Scientist: The target is PaREP15, a coiled-coil protein from Pyrobaculum: MSELVKRVESAVRTLAVETLNKFEKKKKVDSIQELIILATYLNMQKLDEVKNDLDNVMRAFQRLDALIDVVKELKKTIESLQAAQTGDVAKLLAEINSKLDRILDKLNIYSVESL

The starting design is a 67-residue minibinder: SSERLREFKREAFRFAEENRDDPAKVLSVLLEAFLEELARNPDFSLEDIEEFFRFLAALAQELKRAQ

Folding the sequences together gives this model.
Amino acid sequence: MSELVKRVESAVRTLAVETLNKFEKKKKVDSIQELIILATYLNMQKLDEVKNDLDNVMRAFQRLDALIDVVKELKKTIESLQAAQTGDVAKLLAEINSKLDRILDKLNIYSVESL
Amino acid sequence: SSERLREFKREAFRFAEENRDDPAKVLSVLLEAFLEELARNPDFSLEDIEEFFRFLAALAQELKRAQ
């Protein structure tokens, strides 16, 4: 974004704050220009809120991806332990691994639906 | 919450130390206990759940290394 555009944006924010303060004191809008300035400021605030919501969604996806990776690493370690075992112990480790698979299935579905 | 996760981890370490000779039992019991705790306490965040699975993964690696 060019430096000119950034300076215009800053000036609009300053003018909007001044206009908002005047409105709060007088409880009225003196002109169509002041109404447009206030409406522009409200839209800028709404866009900031949307950006924050998107940032929160992106952070949640990053956390979910990290969780999936950790469960996969645990699964690999359980498989390695299972390879050294026989009988009832091997069966128990296989059951643990199946539960981890079901957890991964749910996490993957949740991640897509969170988009 | 993180306080309940810390209490759970402390008990899990104690259980793991007492049962070092049966790593499959340790992992099975701790996984089931955590899943039950999640069901009872919906306030756990994704960060808490990740931390618990990181704890289990570390414990499983320690048990594998001792094997």

How does it sit?

Colleague: Its second and third helices lie against the target's helices. Helix 2 covers target L92, L93, I96 and L100, while helix 3 runs along L67, V70, V71, L74, T77 and L81. Binder E32 forms a salt bridge with target K99, and binder E47 and E50 pair with target R63. All structures and outcomes here are computed predictions, not measurements.

Scientist: What does A57H do in helix 3?

Colleague: The mutant is a better predicted binder. Alanine touches only target L74. Histidine keeps that contact, packs against E73, and hydrogen-bonds to T77 and the E73 backbone, although binder Q61 lets go of T77. A ring that can both pack and hydrogen-bond seems to suit this partly polar spot. This becomes the parent.

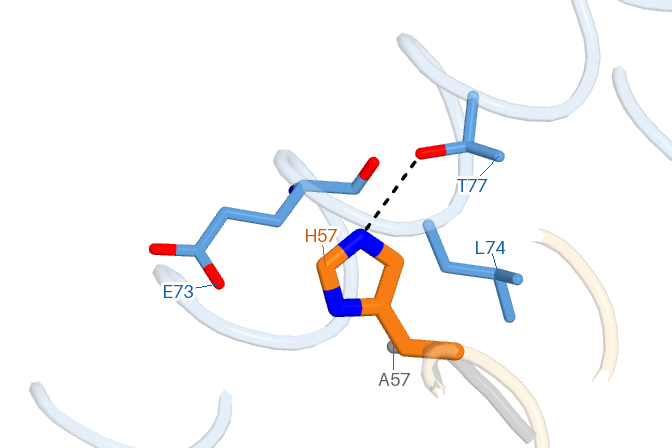
A57H beside target E73, L74 and T77, with the old side chain gray, the new one orange and target residues blue. Here and below, any dashes link polar atoms that lie close in one sampled model; the discussion ignores those that don't recur across predictions.

Scientist: And A60R, a turn further along?

Colleague: Predicted affinity is much lower. Alanine rests against target T77, and with arginine there is no reliable pose. A long, charged side chain probably cannot be accommodated there.

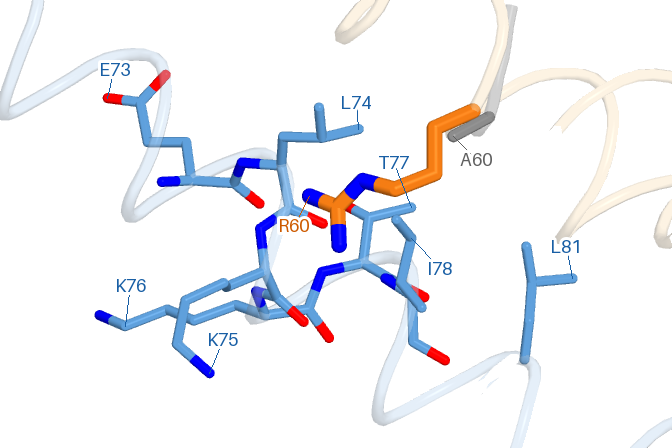
A60R laid onto the parent's pose, near target L74, T77, I78 and L81.

Scientist: What about A60I with L63W, also in helix 3?

Colleague: That is a poorer predicted binder. Isoleucine reaches target L74 and L81 as well as T77, while tryptophan finds no stable contact where leucine grazed L81. Other contacts appear, but binder K64 stops packing against target S80. More contact need not mean a better fit, and either edit could be responsible.

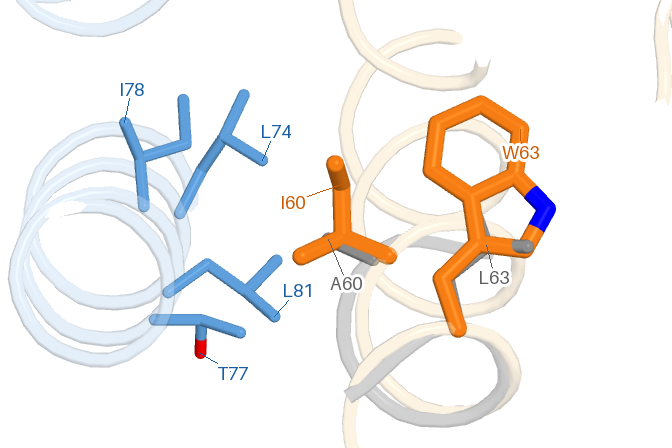
A60I and L63W with target L74, T77, I78 and L81.

Scientist: How does E32L fare in helix 2?

Colleague: It gives much lower predicted affinity. Glutamate packs against target K99 and pairs with its charge. Leucine cannot form that salt bridge, which may be why no dependable pose emerges.

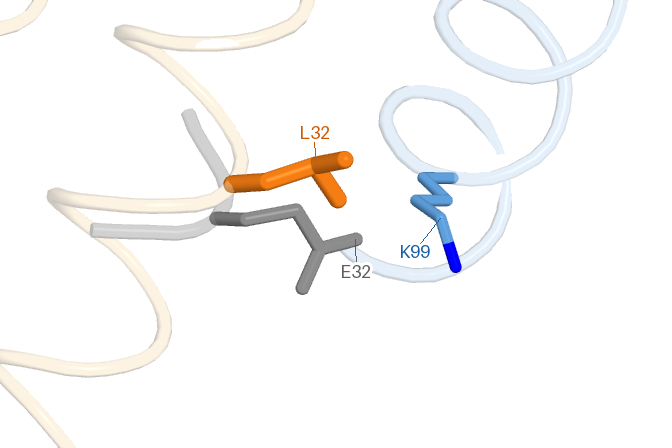
E32L beside target K99.

Scientist: Suppose helix 3 takes E47Q and F53V together.

Colleague: The mutant is a far poorer predicted binder, with no convincing pose. Glutamine removes the charge that pairs with target R63, and valine replaces a ring that spans target L67, V71 and L74. Both losses could matter, and this mutant cannot separate them.

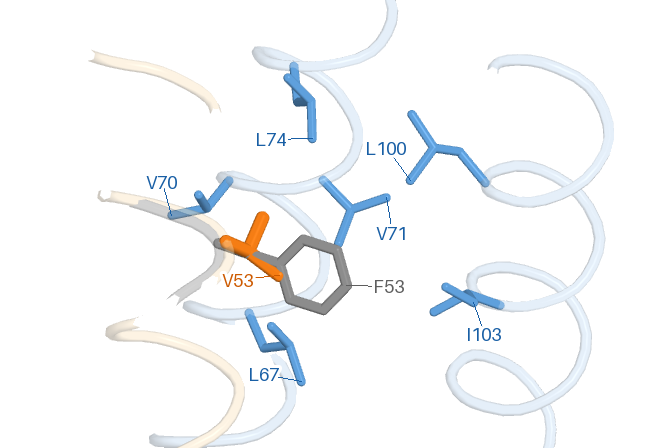
F53V with target L67, V70, V71, L74, L100 and I103.

Scientist: And L46V with E47D, at the start of that helix?

Colleague: Predicted affinity falls a long way. Valine keeps leucine's contact with target R63 and adds target L64. Aspartate retains the R63 salt bridge but loses glutamate's packing against it. These modest changes do not explain so large a drop, or show which edit causes it.

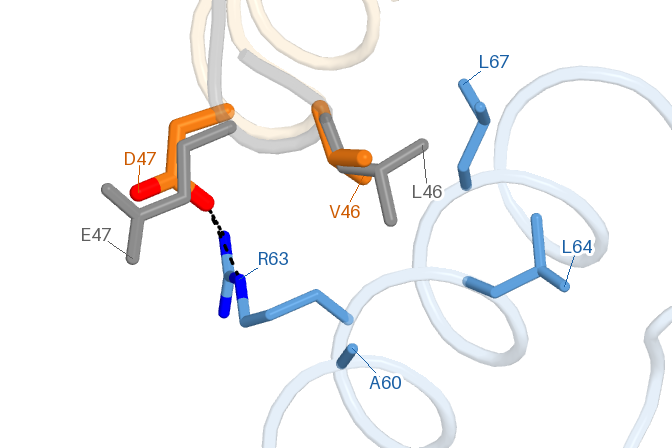
L46V and E47D with target A60, R63, L64 and L67.

Scientist: What happens with E47K alone?

Colleague: Again, predicted affinity is far lower. The salt bridge to target R63 disappears, lysine has no lasting target contact, and the binder adopts a different pose. Repulsion between two positive side chains is a plausible cause.

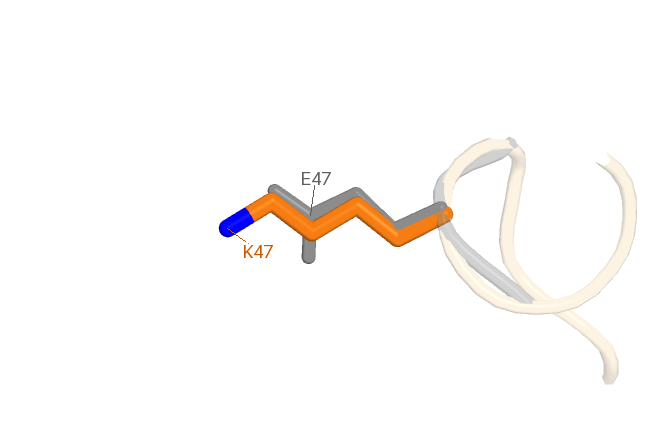
E47K, with the old binder laid onto the new pose and no target residue close enough to draw.

Scientist: What does F53I do?

Colleague: It makes a much poorer predicted binder, without a trustworthy pose. Isoleucine is hydrophobic, but it is smaller and branches near the backbone, so it probably cannot cover target L67, V71 and L74 as phenylalanine does.

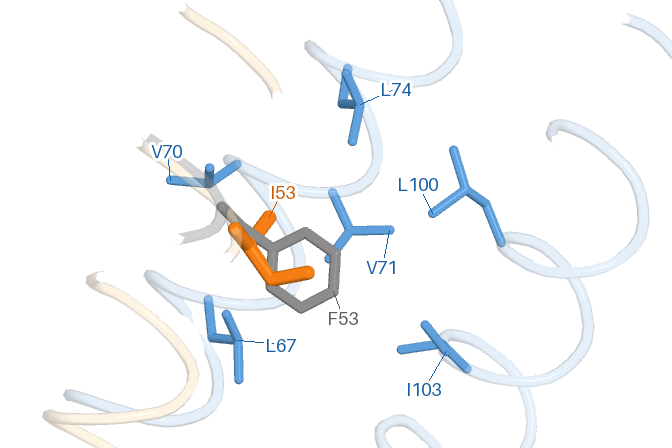
F53I with target L67, V70, V71, L74, L100 and I103.

Scientist: And F53L, with the branch further out?

Colleague: Predicted affinity is much lower here too, and the pose is uncertain. Moving the branch does not help, which suggests that this patch needs the ring's size or flat shape as well as its hydrophobicity.

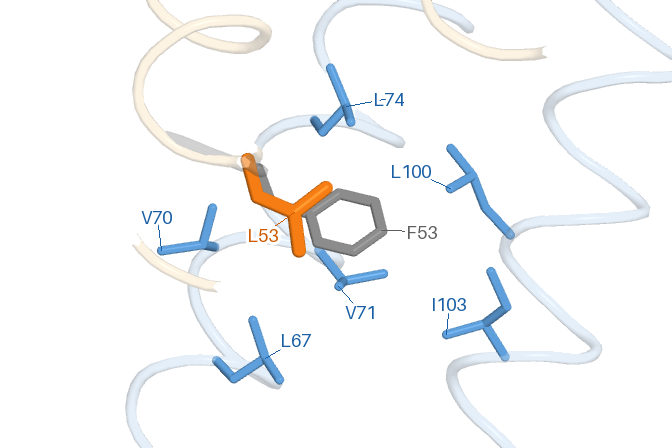
F53L with target L67, V70, V71, L74, L100 and I103.

Scientist: How about K64L, near the end of helix 3?

Colleague: Predicted affinity is higher. Leucine gives up lysine's hydrogen bond to target S80 but still packs against S80 and L81, and binder L35 gains contact with target I103. An uncharged side chain may sit more comfortably beside hydrophobic L81. This is the new parent, carrying A57H and K64L.

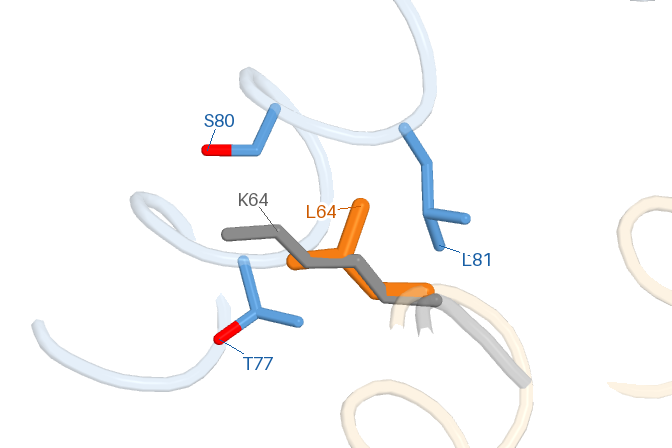
K64L with target T77, S80 and L81.

Scientist: Back in helix 2, what about L27F?

Colleague: The mutant is a far poorer predicted binder. Leucine packs against target I78, whereas phenylalanine meets L81 instead, and neighboring binder S28 loses target L92. The bulkier ring may disturb how the helix seats.

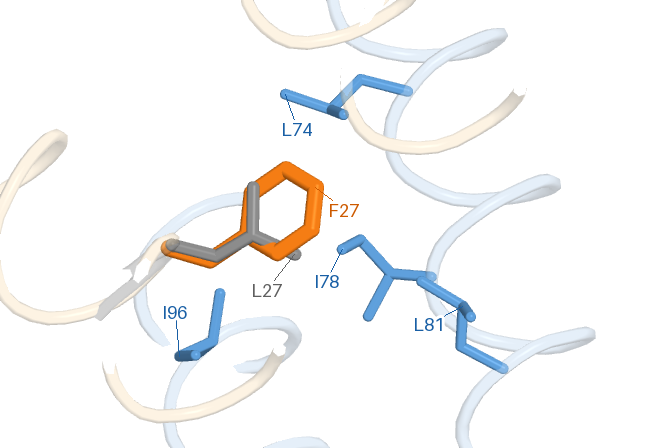
L27F with target L74, I78, L81 and I96.

Scientist: And L27K?

Colleague: Predicted affinity drops sharply, and no reliable pose remains. Lysine would put a charge where leucine meets hydrophobic target I78. Together, these two mutants suggest that both shape and nonpolar character matter here.

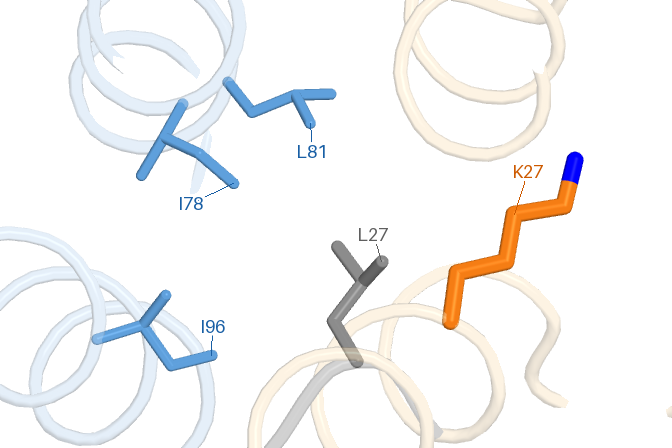
L27K with target I78, L81 and I96.

Scientist: What comes of E32D with L63Y, one edit in each contacting helix?

Colleague: This is a better predicted binder. The shorter aspartate preserves the salt bridge to target K99, and tyrosine packs against target L81, which leucine only brushed. That added packing is a plausible benefit, but neither edit is tested alone. Both go into the parent.

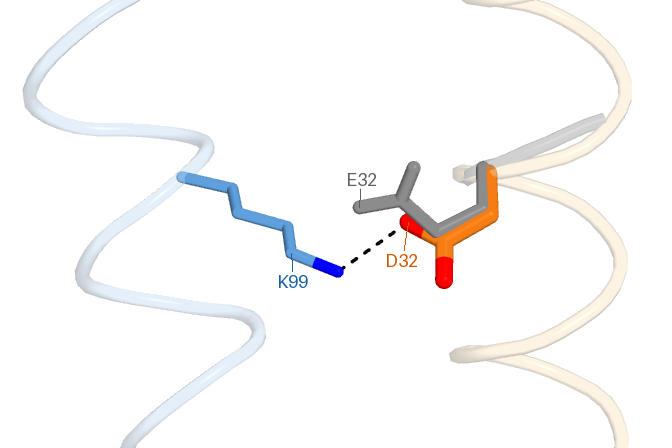
E32D beside target K99.

Scientist: How does F53Q fare on that parent?

Colleague: Its predicted affinity is far lower, with no credible pose. Phenylalanine by now touches target I103 as well as L67, V71 and L74. A polar amide is probably a poor substitute among those hydrophobic side chains.

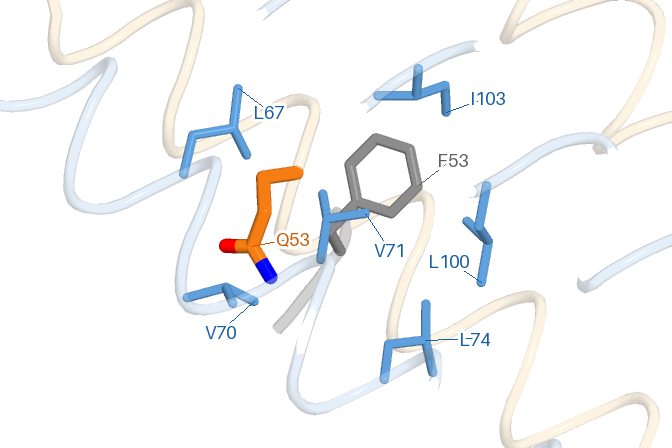
F53Q with target L67, V70, V71, L74, L100 and I103.

Scientist: What about L64H?

Colleague: Predicted affinity is about the same. Histidine keeps leucine's contacts with target S80 and L81 but loses T77. Leucine is apparently not unique here, so the earlier gain may have come from removing lysine. The parent keeps L64.

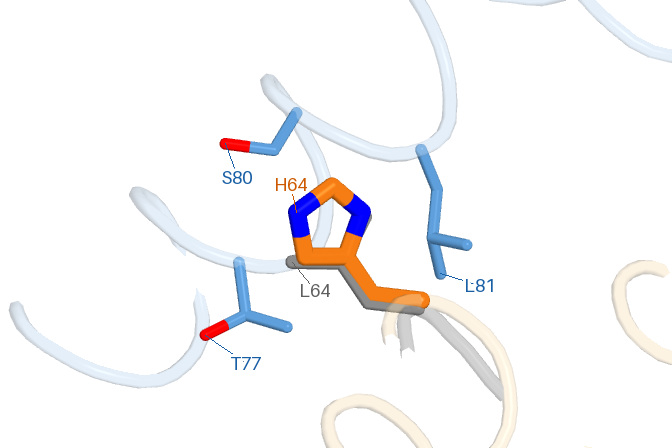
L64H with target T77, S80 and L81.

Scientist: And E50D in helix 3?

Colleague: It leaves predicted affinity essentially unchanged. Glutamate pairs with target R63 and packs against L67, while aspartate only skims A66, L67 and V70. Binder E47 also stops packing against R63. The E50 salt bridge therefore seems dispensable, though the parent stays as it is.

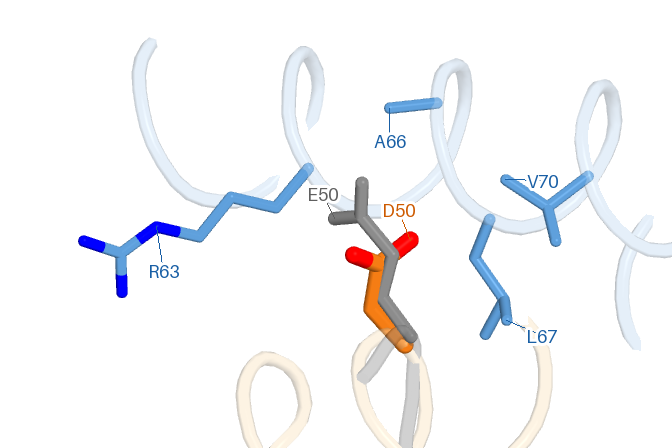
E50D with target R63, A66, L67 and V70.

Scientist: Which design is best overall?

Colleague: The one carrying E32D, A57H, L63Y and K64L. It is a far better predicted binder than the start, with a confidently modelled interface: SSERLREFKREAFRFAEENRDDPAKVLSVLLDAFLEELARNPDFSLEDIEEFFRFLHALAQEYLRAQ

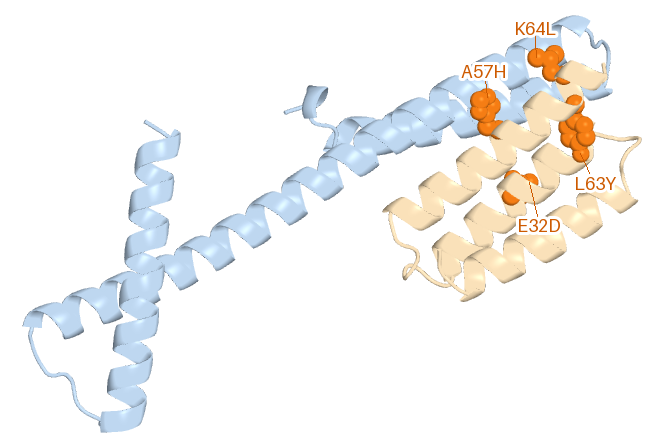
The final complex, with the target pale blue, the binder pale orange and side chains that differ from the start as orange spheres.

Scientist: So what does this target want from a binder?

Colleague: The predictions favor a well-fitted hydrophobic center with acidic partners alongside. On the binder, that means phenylalanine at 53 against target L67, V71, L74 and I103, and leucine at 27. They favor glutamate at 47 facing target R63, and an acidic residue at 32 facing target K99, while position 50 is more forgiving.

Further along helix 3, they favor histidine at 57 to hydrogen-bond with target E73 and T77, and a small alanine at 60. Near target L81, leucine or histidine serves at 64, and tyrosine fits at 63, with the caveat that it arrives alongside E32D.

The changes they disfavor are smaller or polar side chains at 53, phenylalanine or lysine at 27, arginine at 60, charge reversal at 47 and loss of the acid at 32.